Engineer: How does a binder cover a surface where tyrosine and methionine sit among arginines and lysines, offering both nonpolar packing and charges that resist burial? That is the problem posed by this HTH merR-type domain-containing protein.

The target sequence: MNELTIGQVAKKARVNVMTVRYYEKRGIIPVPSRLSSGYRQYPPETVTQINFIKHAQVLGFSLKEITELLSLRVRDDDTCVDIKKRAEKKIAEIEGKIKTLKNMKKVLSKLTYACETRTPTTRECPILKALEQ

The starting 67-residue minibinder: KEELRRLIRLIARLLENGKLTDDERQDLRQFYYMFEDFLEDDDDDDDDFLEAIIRKFRKLYDRIINR

Analyst: The binder faces it with helices 2 and 3. All structures and outcomes here are computed predictions, not assay results. Each candidate is compared with the parent, the best design so far, and every substitution is in the binder.

Engineer: What does D27N do in helix 2?

Analyst: The candidate is about as likely to bind, by the model, so the parent stays. Aspartate only grazes target N16, whereas asparagine hydrogen-bonds to it, with no evident benefit.

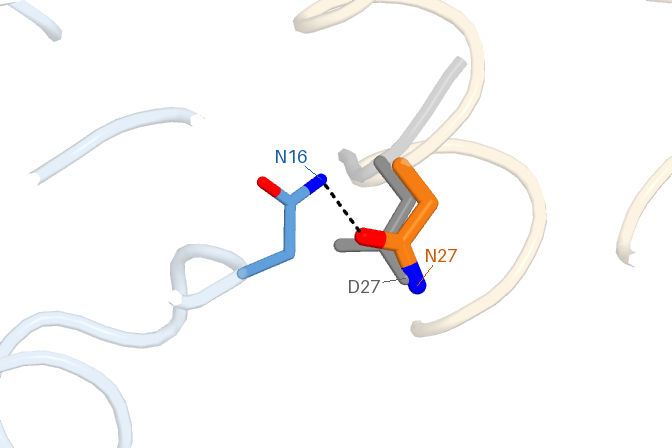
D27N beside target N16, with the old side chain gray, the new one orange and the target blue. The close-ups each come from a single predicted structure, whose polar contacts are dashed; the text follows the consensus of the predictions, so the two can differ.

Engineer: And F38E, further along that helix?

Analyst: By the model, it is more likely to bind, and it becomes the parent. Phenylalanine rests against target Y22. Glutamate keeps that contact and adds a hydrogen bond, while binder I53 also reaches the tyrosine. Y22 seems to reward a polar partner alongside packing.

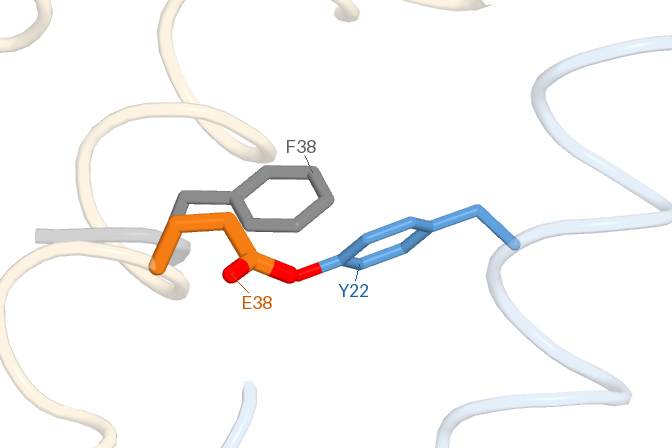
F38E with target Y22.

Engineer: What about D23Y with I53F?

Analyst: That pair is less likely to bind, by the model. In the parent, D23 forms a salt bridge with target R14, and I53, on helix 3, lies against target M18 and Y22. Lost charge or added bulk could be responsible, but no reliable pose emerges to tell.

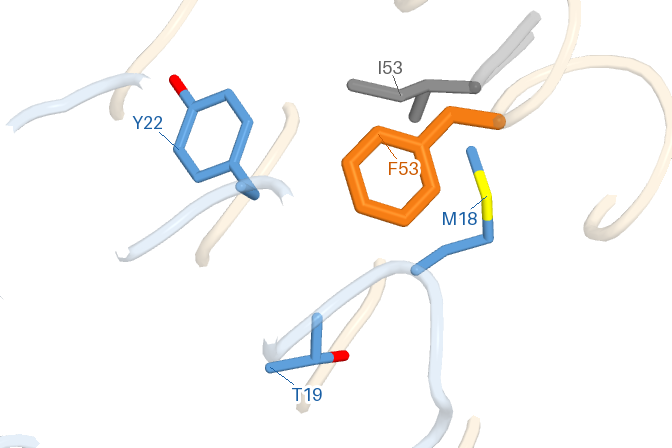
I53F with target M18, T19 and Y22.

Engineer: M34W and F49D?

Analyst: The model makes binding far less likely and cannot place the binder confidently. The parent's M34 touches target Y22, and its F49 spans target M18, R21, Y22 and K25. Aspartate probably cannot cover that patch, and tryptophan may crowd the tyrosine.

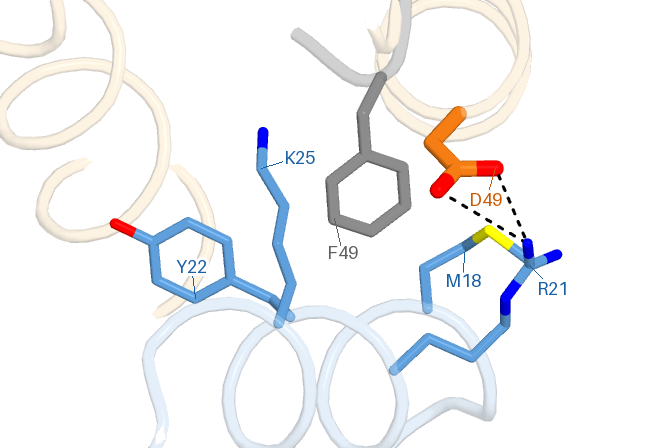
F49D with target M18, R21, Y22 and K25.

Engineer: How does Q30E fare with M34Q?

Analyst: It is far less likely to bind, by the model, and its placement is uncertain. Binder Q30 contacts target V15 and hydrogen-bonds to N16 and T19. Glutamate loses the amide donor and adds charge, while glutamine at 34 offers target Y22 a less hydrophobic partner. Either might hurt.

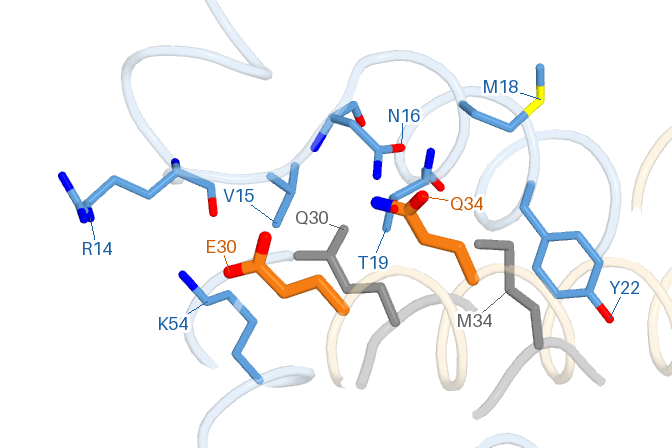
Q30E and M34Q laid onto the parent's pose, with target R14, V15, N16, M18, T19, Y22 and K54.

Engineer: Take D37Q with F49W.

Analyst: Binding is less likely, by the model. Glutamine stays against target R26 and L63 but loses aspartate's salt bridge to R26 and hydrogen bond to Y22. Tryptophan keeps target R21 and K25 but leaves M18 and Y22. Binder E38 and D41 gain salt bridges to R26, apparently too little compensation.

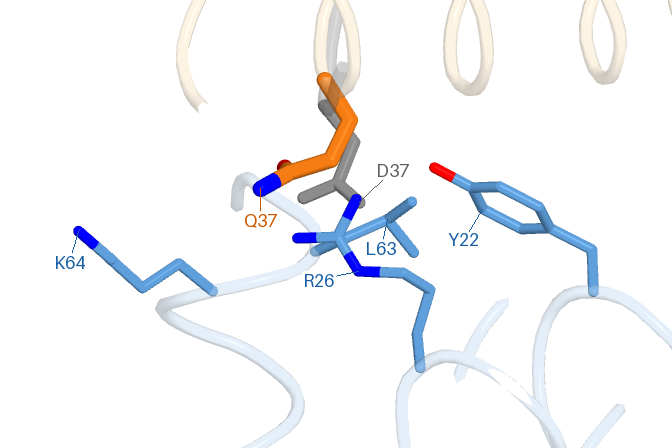
D37Q with target Y22, R26, L63 and K64.

Engineer: What happens with Q30F and E38D?

Analyst: This candidate is far less likely to bind, by the model, with no dependable pose. Phenylalanine cannot reproduce glutamine's hydrogen bonds to target N16 and T19, and the shorter aspartate may fall short of target Y22. Their effects cannot be separated.

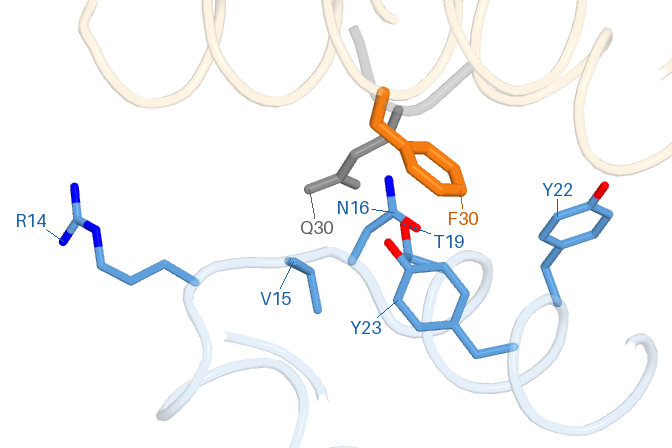
Q30F with target R14, V15, N16, T19, Y22 and Y23.

Engineer: And D37I alone?

Analyst: By the model, it is far less likely to bind. No convincing complex is predicted, but isoleucine can supply neither the hydrogen bond to target Y22 nor the salt bridge to R26. The position appears to need polarity, and branching near the backbone may also suit the helix poorly.

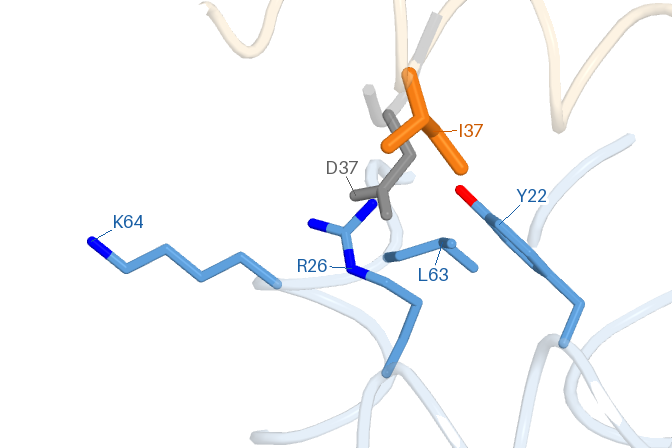
D37I with target Y22, R26, L63 and K64.

Engineer: Q26N together with I53W?

Analyst: The model rates that less likely to bind and leaves its position unresolved. Shortening binder Q26 may break its hydrogen bond to the backbone of target R14. Tryptophan may be too large where isoleucine meets target M18 and Y22.

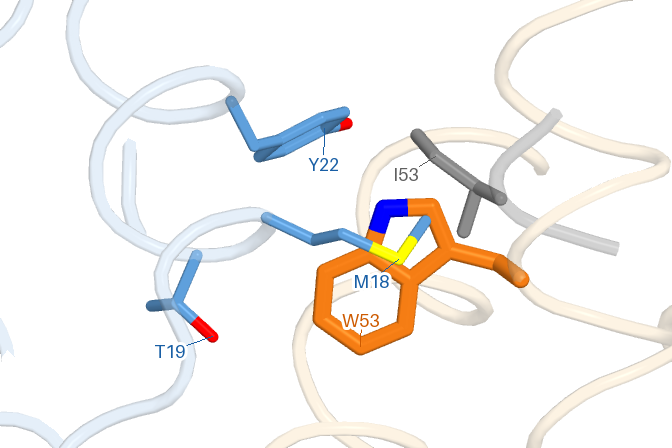
I53W with target M18, T19 and Y22.

Engineer: What of two leucines, Q26L and M34L?

Analyst: They leave it less likely to bind, by the model. L26 merely brushes target R14, giving up the backbone hydrogen bond. L34 meets target Y22 as methionine does, but binder E38 stops packing there. Either loss could matter.

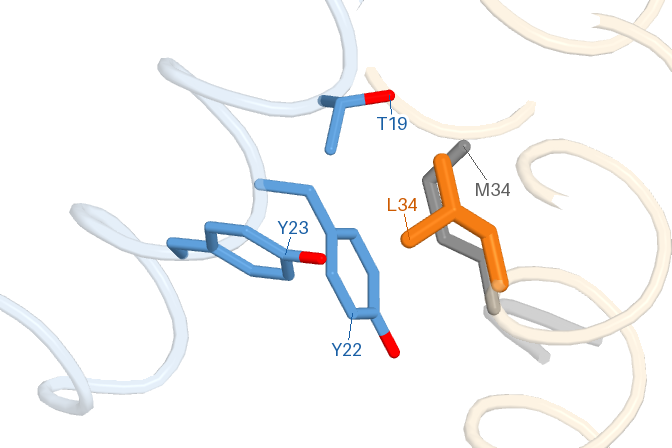
M34L with target T19, Y22 and Y23.

Engineer: Suppose D27N returns, with D37H.

Analyst: That candidate is more likely to bind, by the model, and both substitutions carry forward. N27 again hydrogen-bonds to target N16. Histidine gives up the salt bridge but keeps the hydrogen bond to target Y22, lying against R26, L63 and now K64. Elsewhere, binder F31 reaches target M18, and binder M34 reaches M18 and T19. Binder F49 leaves M18, and binder Y33 loses its hydrogen bond to the backbone of target Q57. Position 37 evidently needs no negative charge, though histidine's own contribution is not isolated.

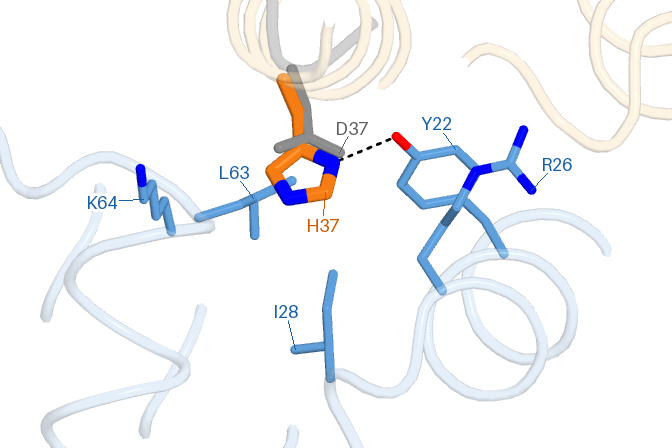
D37H with target Y22, R26, I28, L63 and K64.

Engineer: On helix 3, what do F49M and I53L give?

Analyst: A new parent, more likely to bind by the model. Methionine retains phenylalanine's contacts with target Y22, K25 and R26 and adds R21. Leucine, like isoleucine, covers target M18 and Y22, while binder F31 and M34 lose M18. A flexible methionine may fit better along the hydrocarbon stems of the basic residues, and leucine generally favors helices.

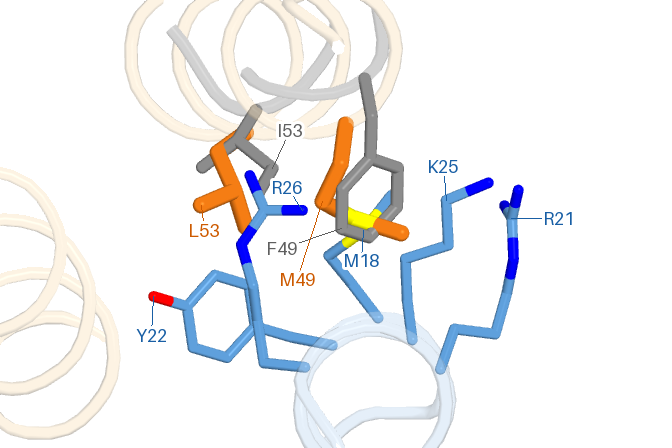
F49M and I53L with target M18, R21, Y22, K25 and R26.

Engineer: How about F31Y and L50E?

Analyst: The model finds this more likely to bind, so both are kept. F31 has no stable target contact, and tyrosine only skims target N16 and M18. Position 50 grazes target R26 before and after. Such faint contacts do not explain the gain.

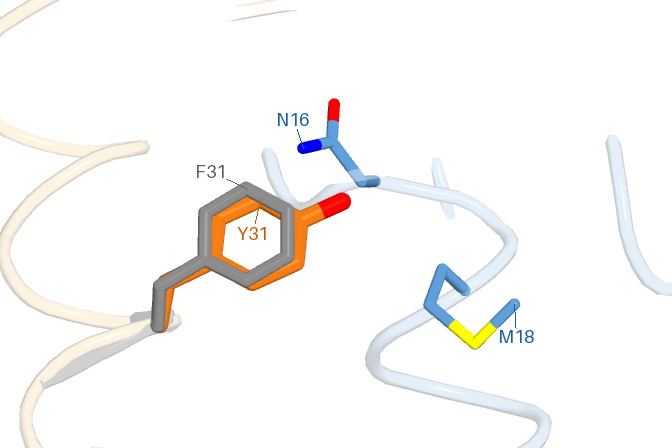
F31Y with target N16 and M18.

Engineer: And N27S?

Analyst: Binding is about equally likely, by the model, and the parent keeps asparagine. Serine also hydrogen-bonds to target N16, so either small polar side chain seems acceptable.

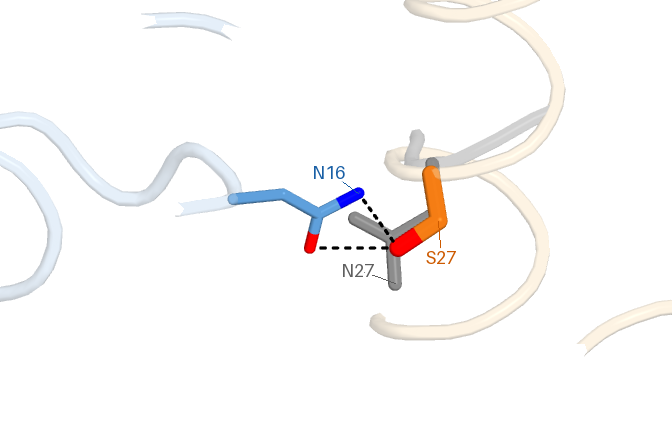
N27S with target N16.

Engineer: N27W with K56L?

Analyst: Less likely to bind, by the model. Tryptophan trades the hydrogen bond to target N16 for a glancing touch, and binder M34 loses target T19. Leucine rests on target M18 as lysine does. Bulk at 27 or lost charge at 56 could be the cause.

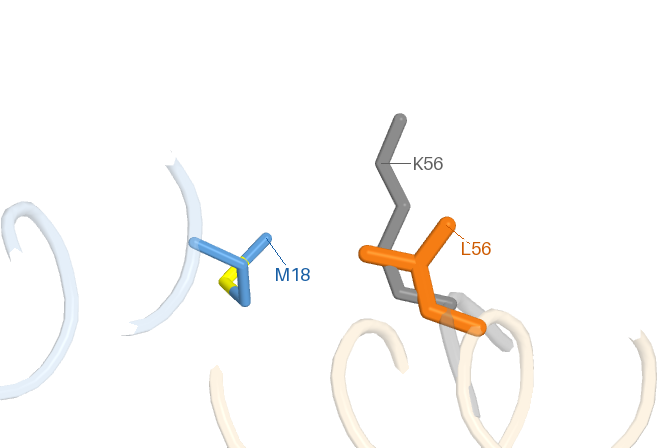
K56L with target M18.

Engineer: What follows from E38I and E50A?

Analyst: The candidate is far less likely to bind, by the model. In this parent, E38 both hydrogen-bonds to target Y22 and forms a salt bridge with R26, whereas isoleucine only leans on Y22. Alanine drops the faint contact with R26. Binder M34 loses its backbone hydrogen bond to Y22, and binder M49 leaves R26, though binder D41 now touches it. Removing two acids near that arginine plausibly costs electrostatic attraction.

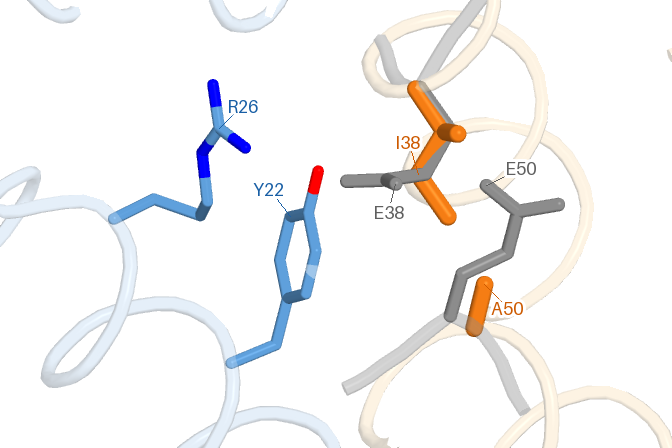
E38I and E50A with target Y22 and R26.

Engineer: And M34L with E38T?

Analyst: By the model, binding is less likely. Leucine keeps target T19 and Y22 and adds Y23, but the backbone hydrogen bond from 34 to Y22 disappears. Threonine hydrogen-bonds to Y22 through both backbone and side chain, yet cannot form the salt bridge with target R26. Binder M49 also loses R26, while binder D46 gains target K25. Hydrogen bonding alone may not replace glutamate's reach and charge.

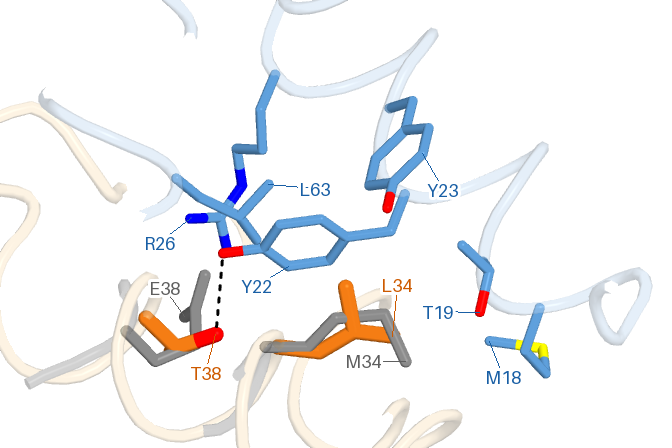
M34L and E38T with target M18, T19, Y22, Y23, R26 and L63.

Engineer: Which design comes out best overall?

Analyst: The one carrying D27N, F31Y, D37H, F38E, F49M, L50E and I53L. By the model, it is far more likely to bind than the start, and its interface is confidently predicted.

Its sequence: KEELRRLIRLIARLLENGKLTDDERQNLRQYYYMFEHELEDDDDDDDDMEEALIRKFRKLYDRIINR

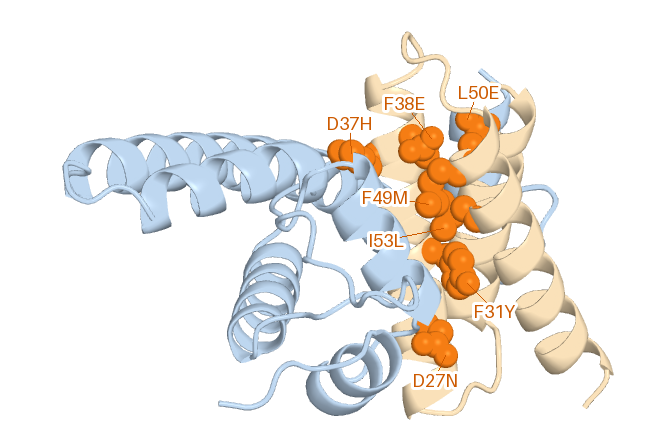
The final complex, with the target pale blue, the binder pale orange and side chains differing from the start as orange spheres.

Engineer: So what does this target want from a binder?

Analyst: The predictions favor surrounding target Y22 with polar and nonpolar partners while engaging R26. On binder helix 2, that means methionine at 34, a hydrogen-bonding residue such as histidine at 37, and glutamate at 38 to reach both target residues. On helix 3, they favor methionine at 49 along the basic side chains, with leucine at 53 against target M18 and Y22. Around this center, a small polar residue at 27 meets target N16, binder Y33 meets target Q57, and binder K56 meets target M18.

The clearest thing to avoid is isoleucine at 37. With less certainty, because the substitutions come in pairs, the predictions also disfavor replacing M34 or E38, changing the glutamines at 26 and 30, putting aspartate or tryptophan at 49, and placing large aromatics at 27 or 53.